The target is the Holliday junction resolvase RuvC from Azospirillum: MTHRIVLALDVGTALGWAVQRADGSVESGRVELSKGNRQGVRLHAFRVWLVDQLTRLGDIDTIIWEHAFRQPGAANEVHHNLVGVLLDFAERNRIIDYHSVDVKALKGFATGNGNADKDAMVAAARAAGYAVRSHDEADAVHLLRYETSGRRVADLPRLHEARRKRQQQAKRRRAANQNQRATAA

The starting design is a 68-residue minibinder: MTRRERIREAAEDSRGFLEEEARRHGLSFDAFLRLIARYIRAFPDEVYEFAGMRLSAEDALEVLEELS

The two are predicted to dock like this:
Amino acid sequence: MTHRIVLALDVGTALGWAVQRADGSVESGRVELSKGNRQGVRLHAFRVWLVDQLTRLGDIDTIIWEHAFRQPGAANEVHHNLVGVLLDFAERNRIIDYHSVDVKALKGFATGNGNADKDAMVAAARAAGYAVRSHDEADAVHLLRYETSGRRVADLPRLHEARRKRQQQAKRRRAANQNQRATAA
Amino acid sequence: MTRRERIREAAEDSRGFLEEEARRHGLSFDAFLRLIARYIRAFPDEVYEFAGMRLSAEDALEVLEELS
Repeated sequence: MTHRIVLALDVGTALGWAVQRADGSVESGRVELSKGNRQGVRLHAFRVWLVDQLTRLGDIDTIIWEHAFRQPGAANEVHHNLVGVLLDFAERNRIIDYHSVDVKALKGFATGNGNADKDAMVAAARAAGYAVRSHDEADAVHLLRYETSGRRVADLPRLHEARRKRQQQAKRRRAANQNQRATAA
Repeated sequence: MTRRERIREAAEDSRGFLEEEARRHGLSFDAFLRLIARYIRAFPDEVYEFAGMRLSAEDALEVLEELS
């Protein structure tokens, strides 16, 4: 079975996440990035977490997250700073297929109601067969469902080329590691 | 509407847009379509969208043949 490897994120200090693997299996969860007020520590923790996901998954084809409202406040600032880390991570790793989803569009897709509350989003994820334990995890699962519901074909040549380059880099790293072992003998 | 008619409609409705996108990528239309097909064959369990129509990978590849 061959699917895109998709990382879906509900970006905040409590990070909801969902992943589709190449075999089509789905994993989801929640991680607390940092409880302190130091934004730099939180941003660094998120960067480390992203690197860990890429390492355990082997590749990431697509990244999707929920677009935050432009409400003034600390939560909005935290969200956008974390998204900045996410975008830099994606580009550094040749993951060029990334985009956000508007909150009302996601809720409409998930429940049929663009103004759905947290309980409705959790209920919809469970009705779709996902054993989510929090609204953060539910939103991430819905982002994943949204991304895998259909894909516009115009971007595919660019995405195919980016994927080819990532695969070549991985092959070169494996060959370099094997050569290093051989020369060290 | 028959499956064949839907494929022809998807091809007709998407042709102009895809020709413009091929030009923006600096590719001939045929080369652009071949790269799309390679992606779809790499991910045959995905759903694809042509001019608002959601299609299986099999039907999407037939739209590309129609555009050729």

The site combines the target's N-terminus, Met1 to Arg4, with a stretch of loop and helix around residues 149 to 164, where nonpolar Val153, Ala154, Leu156 and Pro157 lie among several arginines. The binder meets it with its first two helices, a loop and two strands. All structures, and the effect of every swap, are inferred from computer predictions rather than measured. Each variant is made from the best design so far and compared with it, and swaps are always in the binder.

## Variant 1: positions 20, 38, 43 and 68

Arginine in place of Glu20, glutamate in place of Arg38, histidine in place of Phe43 and alanine in place of Ser68 are together predicted to be strongly deleterious. The binder can no longer be placed reliably on the target. Before the swaps, Arg38 rests on target His160 and Phe43 on target Thr2, His3, Arg4 and Arg163, while the other two make no lasting contact. Positions 38 and 43 are thus the likelier causes, but this variant cannot separate them.

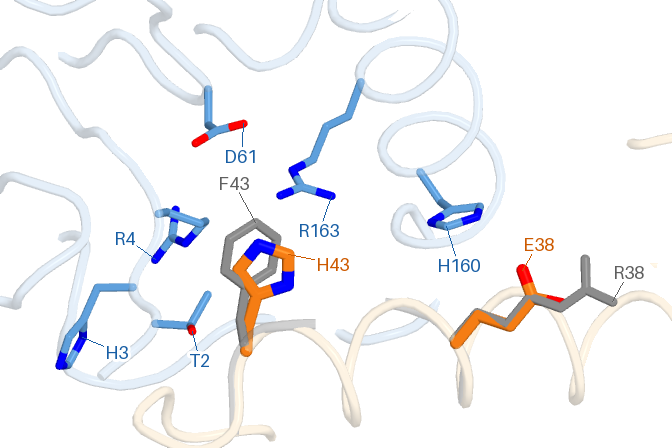
Histidine in place of Phe43 and glutamate in place of Arg38, laid onto the earlier pose, with old side chains gray, new ones orange and target residues, including Arg4, His160 and Arg163, blue. Dashes in these pictures mark polar contacts in a single prediction; the description keeps to bonds found in a majority of the models.

## Variant 2: position 38

On its own, glutamate in place of Arg38 is predicted to be beneficial. This helix 2 residue still packs against target His160 and now hydrogen-bonds to it, although binder Tyr39 loses contact with target Arg4. An acid plausibly suits this arginine-rich surface better than another positive charge. Glu38 is carried forward.

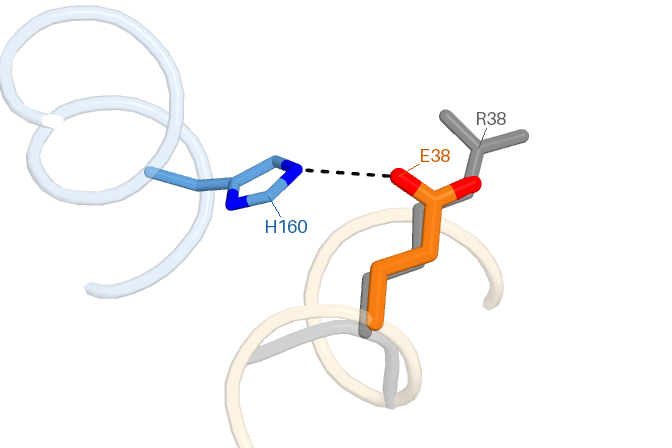
Glutamate in place of Arg38, beside target His160.

## Variant 3: position 39

With phenylalanine in place of Tyr39 in helix 2, the predicted effect is deleterious. The ring keeps its packing on target Leu156, Leu159 and His160 and also reaches Arg4, but without a hydroxyl it loses the hydrogen bond to target Arg151. Binder Tyr48 slips off Arg151 too. A new backbone bond between binder Glu49 and target Val153 apparently does not compensate.

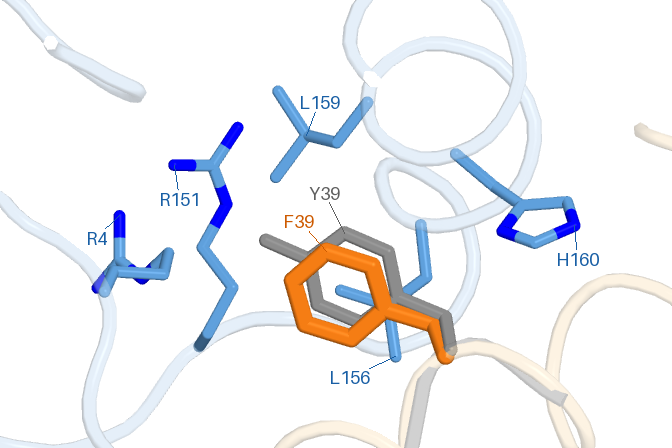
Phenylalanine in place of Tyr39, with target Arg4, Arg151, Leu156, Leu159 and His160.

## Variant 4: positions 36, 47, 49 and 68

This variant has valine in place of Ile36, arginine in place of Val47, aspartate in place of Glu49 and alanine in place of Ser68, and is predicted to be strongly deleterious. The backbone bonds from positions 47 and 49 to target Arg151 survive, but packing thins: position 36 loses target Val153, position 47 loses Gly150 and position 49 loses Arg152. Position 68 stays out of the interface. Backbone pairing seems to need side-chain support, though no single swap can be blamed.

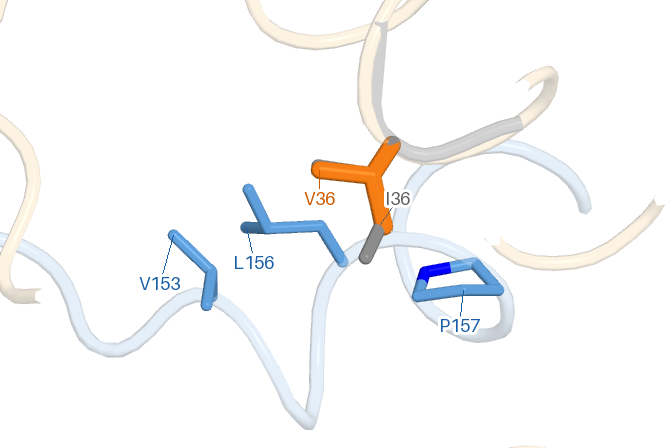
Valine in place of Ile36, with target Val153, Leu156 and Pro157.

## Variant 5: positions 32, 43, 54 and 57

Combining leucine in place of Phe32, histidine in place of Phe43, phenylalanine in place of Arg54 and histidine in place of Ala57 is predicted to be deleterious. The binder takes a different pose, in which positions 32 and 43 lose their contacts and 57 still has none. Position 54 trades a hydrogen bond to the backbone of target Ser149 for packing on target Arg47 and Arg92 and a backbone hydrogen bond to Asn93. Lost rings, the new ring or both could drive the move.

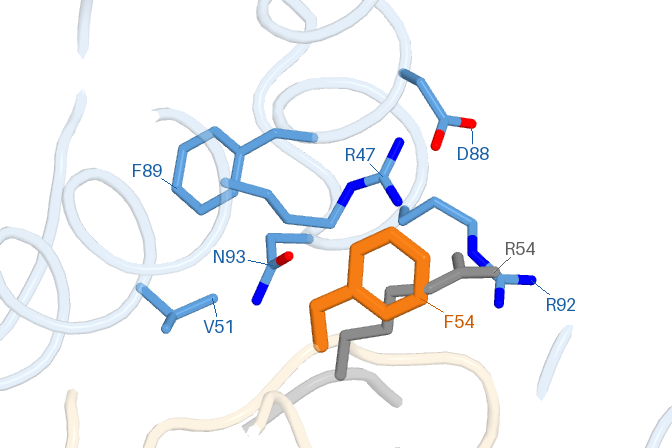
Phenylalanine in place of Arg54, with the old binder laid onto the new pose near target Arg47, Arg92 and Asn93.

## Variant 6: positions 25, 42, 43 and 46

Threonine in place of His25, phenylalanine in place of Ala42 and aspartate in place of both Phe43 and Glu46 are predicted to be strongly deleterious as a set. No dependable pose emerges. His25 and Ala42 only graze the target beforehand, whereas Phe43 packs on target His3, Arg4 and Arg163, and Glu46 both salt-bridges to Arg4 and hydrogen-bonds to its backbone. Disturbing this grip on the N-terminus is a reasonable explanation, but the swaps are not tested apart here.

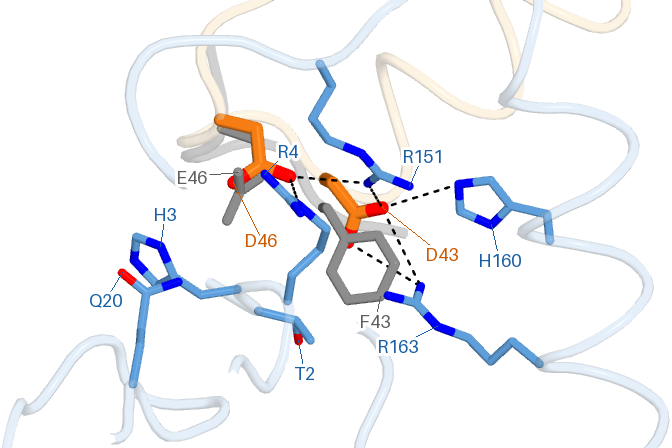
Aspartate in place of both Phe43 and Glu46, with target residues including His3, Arg4, Gln20 and Arg163.

## Variant 7: position 45

Glycine in place of Asp45, in the binder's loop, is predicted to be strongly beneficial. The aspartate's side-chain contacts with target Thr2 and His3 go, but the backbone bond to Thr2 stays and the backbone now also bonds to His3. Nearby, binder Phe43 gains packing on target Asp61, and binder Glu46 a hydrogen bond to target Gln20. Glycine's small size and backbone freedom may let the loop settle more closely against the N-terminus. Gly45 is carried forward.

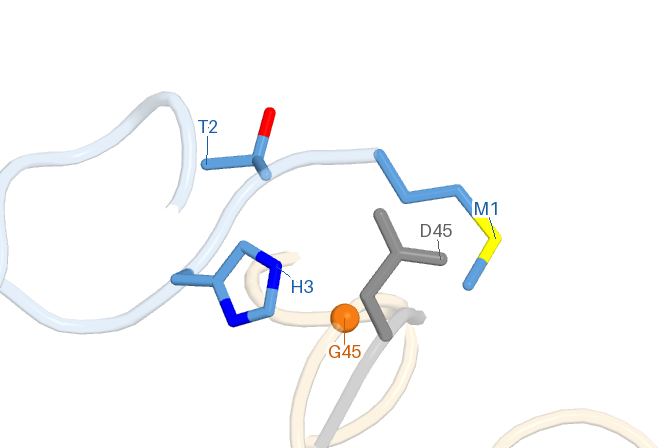
Glycine in place of Asp45, with target Met1, Thr2 and His3.

## Variant 8: position 32

For alanine in place of Phe32 in helix 2, the prediction is deleterious. The ring covers target Ala154 and Pro157, while the methyl group only brushes Pro157. Binder Leu27 picks up contact with that proline, but Ile36 loses target Val153 and Tyr39 its hydrogen bond to target Arg151. The ring probably both covers the nonpolar patch and positions its neighbours.

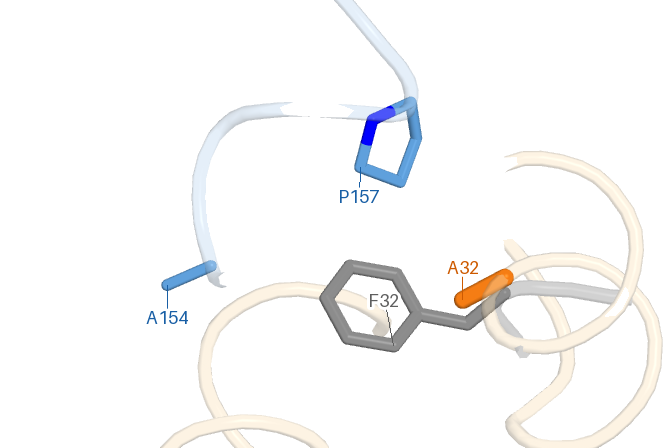
Alanine in place of Phe32, with target Ala154 and Pro157.

## Variant 9: position 43

Aspartate in place of Phe43, this time alone, is predicted to be strongly deleterious. The ring on this loop packs against target His3, Arg4, Asp61 and Arg163, and the variant has no convincing placement at all. Despite the nearby arginines, a small acid seems unable to replace that broad contact, and Asp61 may repel it. This swap could be enough to account for variant 6.

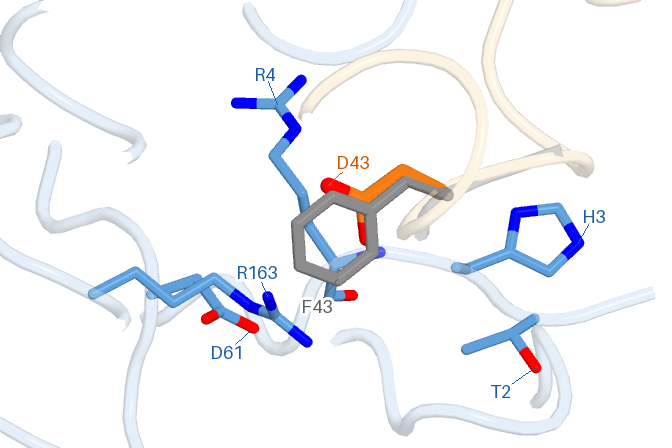
Aspartate in place of Phe43, laid onto the earlier pose, with target Thr2, His3, Arg4, Asp61 and Arg163.

## Variant 10: position 54

In strand 2, tyrosine in place of Arg54 is predicted to be strongly deleterious. Arginine hydrogen-bonds to the backbone of target Ser149, whereas tyrosine lies against Gly150 instead. Binder Leu18 also gains contact with target Ala154. A long, flexible hydrogen-bond donor appears to be worth more here than the added packing.

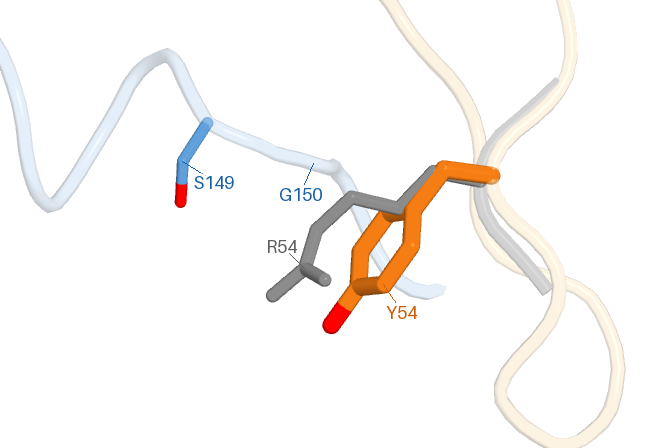
Tyrosine in place of Arg54, with target Ser149 and Gly150.

## Variant 11: position 48

Putting histidine in place of Tyr48 in strand 1 is predicted to be strongly deleterious. Tyrosine packs against target Arg151, Val153 and Leu156, which the smaller, more polar ring hardly reaches. Other contacts rearrange: binder Ile40 gains target Leu156 as Ile36 loses it, for example, and Tyr39 loses its hydrogen bond to target Arg151. The larger ring likely fills a space around which helix 2 packs.

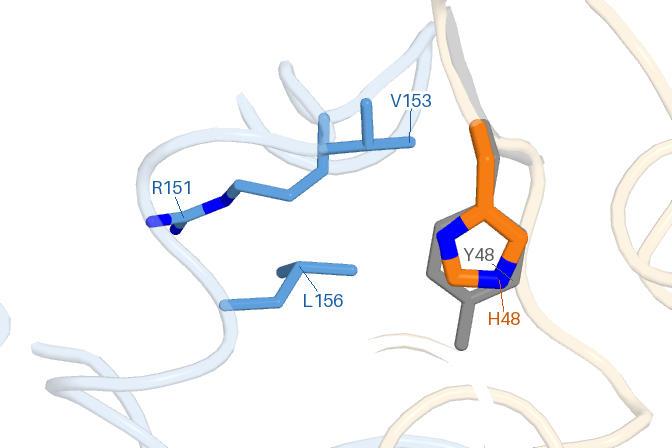
Histidine in place of Tyr48, with target Arg151, Val153 and Leu156.

## Variant 12: positions 9, 20, 25 and 42

Arginine in place of each of Glu9, Glu20 and His25, together with glutamate in place of Ala42, is predicted to be beneficial. Positions 25 and 42 previously only skim the target. Now Arg25 in helix 1 hydrogen-bonds to the backbone of target Ala154 and salt-bridges to Asp155, while Glu42 in helix 2 hydrogen-bonds to target His160 and salt-bridges to Arg163. Binder Glu38 gives up His160, and Ile36 loses target Leu156.

The new charge pairs are the likeliest source of the gain, since Arg9 and Arg20 make no lasting contact, but no swap is isolated. All four are carried forward.

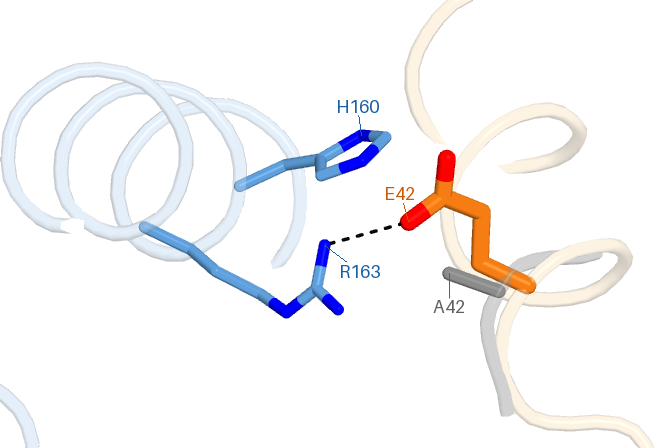
Glutamate in place of Ala42, with target His160 and Arg163.

## Variant 13: position 35

Valine in place of Leu35 in helix 2 is predicted to be neutral. It keeps the contact with target Pro157 and adds His160. Elsewhere, gains and losses may offset each other: binder Ile36 regains target Leu156, while Glu42 loses its bond to target His160 and Glu49 its packing on target Arg152. The best design so far retains Leu35.

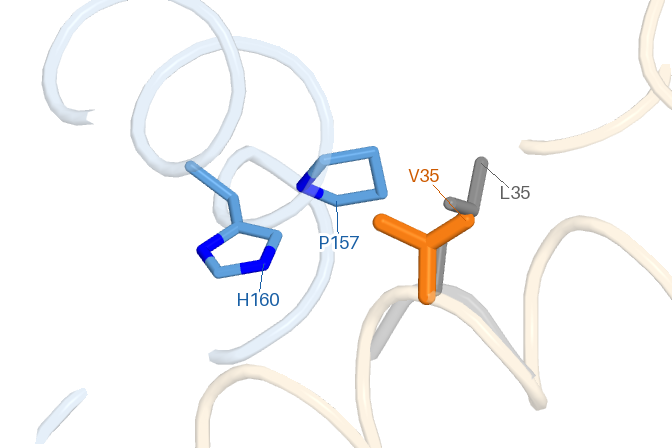
Valine in place of Leu35, with target Pro157 and His160.

## Variant 14: position 45

With leucine in place of Gly45, the predicted effect is deleterious. Leucine packs against target Met1 and His3, but the backbone hydrogen bonds to Thr2 and His3 disappear. Binder Pro44 also leaves target Thr2, and Glu46 loses target Gln20. This supports the idea that a close backbone approach matters more here than side-chain contact.

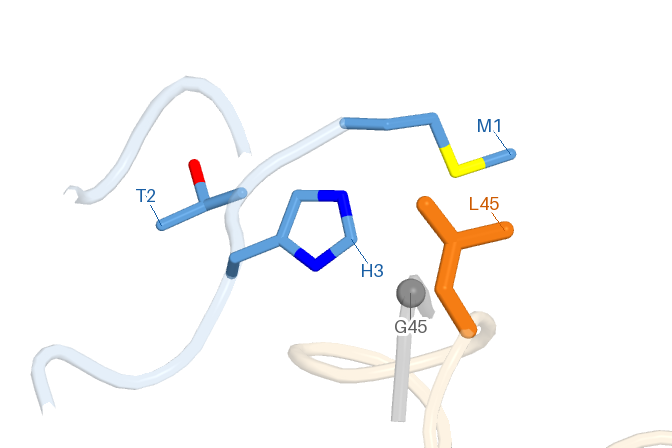
Leucine in place of Gly45, with target Met1, Thr2 and His3.

## Variant 15: position 48

Glutamine in place of Tyr48 is predicted to be strongly deleterious. Without the ring that lies on target Arg151, Val153 and Leu156, the binder's position becomes uncertain. As with histidine, a smaller polar side chain seems a poor match for this largely nonpolar surface.

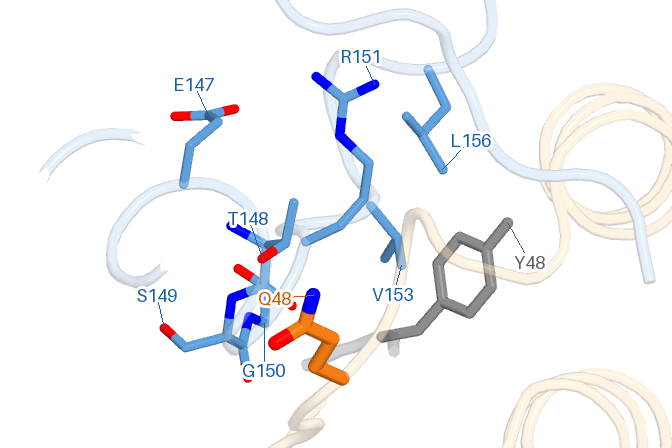
Glutamine in place of Tyr48, laid onto the earlier pose, with target residues including Arg151, Val153 and Leu156.

## Variant 16: position 50

For tryptophan in place of Phe50 in strand 1, the prediction is strongly deleterious. Both rings pack on target Val153, so the residue's own contacts do not explain the result. The bulkier ring may push helix 2 out of position, since binder Ile36 loses Val153, Tyr39 its packing on target Arg151, and Glu42 its bond to target His160.

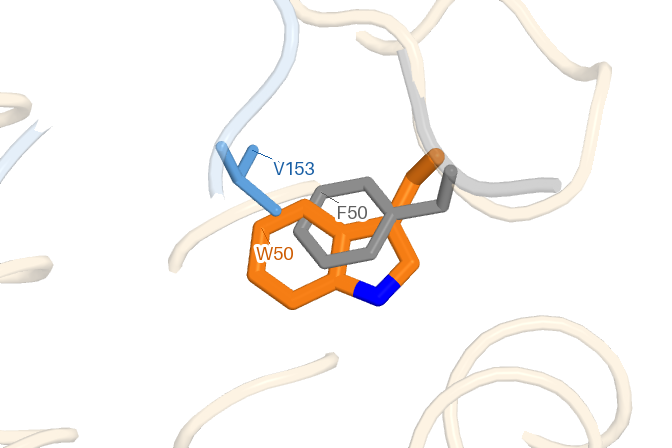
Tryptophan in place of Phe50, beside target Val153.

## Variant 17: position 35

Alanine in place of Leu35 is predicted to be essentially neutral. Even a methyl group reaches target Pro157, and only the hydrogen bond from binder Glu42 to target His160 is lost. Taken with valine, this suggests that the position needs little bulk. Leu35 stays.

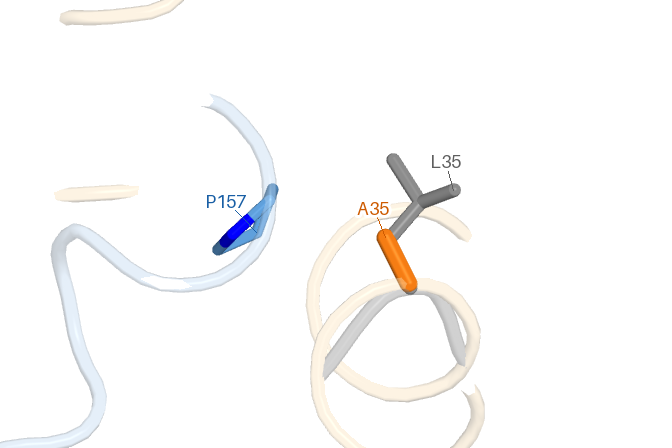
Alanine in place of Leu35, beside target Pro157.

## Variant 18: position 43

The swap of valine in place of Phe43 is predicted to be strongly deleterious. Packing on target Thr2, His3, Arg4 and Arg163 shrinks to a glancing contact with Arg163. Binder Tyr39 and Glu49 also stop packing on target Arg151 and Arg152, respectively. Being nonpolar is apparently not enough without the ring's reach and flat face.

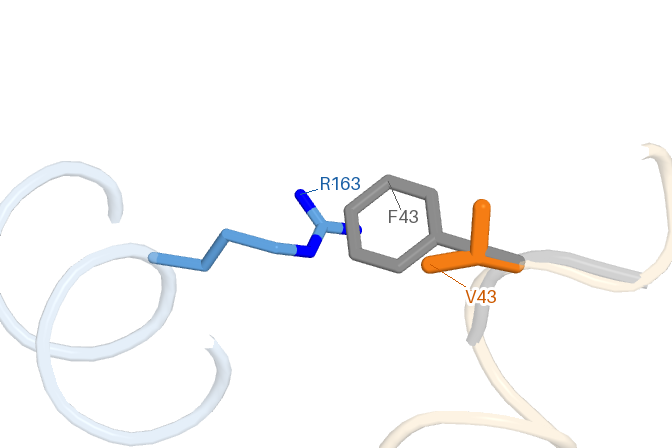
Valine in place of Phe43, with the old binder laid onto the new pose beside target Arg163.

## The final design

The best design overall is variant 12: MTRRERIRRAAEDSRGFLEREARRRGLSFDAFLRLIAEYIREFPGEVYEFAGMRLSAEDALEVLEELS

It carries Arg9, Arg20, Arg25, Glu38, Glu42 and Gly45. Together these swaps are predicted to be strongly beneficial relative to the start, and the interface is modelled with confidence. In the final model, binder Glu38 forms a salt bridge with target Arg164.

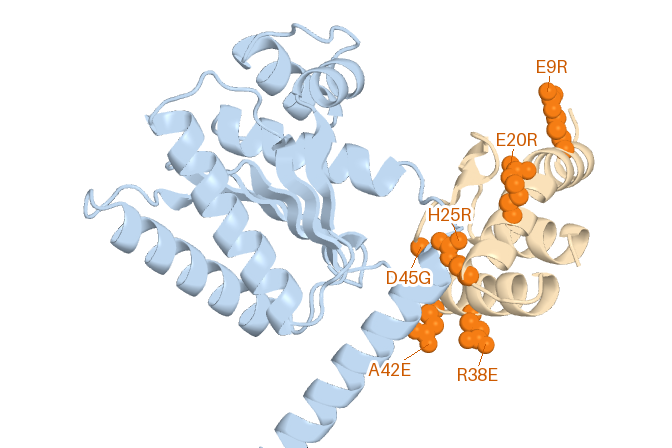
The whole final complex, with the target pale blue, the binder pale orange and side chains that differ from the start as orange spheres.

## What this target wants from a binder

The predictions favor an interface carried by well-fitted aromatic side chains. Binder Phe43 spans the target's N-terminus and Arg163. Binder Phe32, Tyr39, Tyr48 and Phe50, helped by Ile36, cover the target from Arg151 to His160, with the Tyr39 hydroxyl bonding to Arg151. Position 35 is more forgiving, accepting leucine, valine or alanine.

Around this core, they favor hydrogen bonds to the target's backbone and complementary charges. Glycine at binder position 45 pairs with target Thr2, the backbone at 47 and 49 pairs with target Arg151, and arginine at 54 reaches target Ser149. Glutamates at 38, 42 and 46 face target Arg164, Arg163 and Arg4, and arginine at 25 faces target Asp155, although of these four only position 38 is tested alone.

The predictions argue against smaller side chains at 32, 43 or 48, removing the hydroxyl at 39, enlarging the ring at 50, replacing the glycine at 45 with aspartate or leucine, and trading the arginine at 54 for an aromatic residue.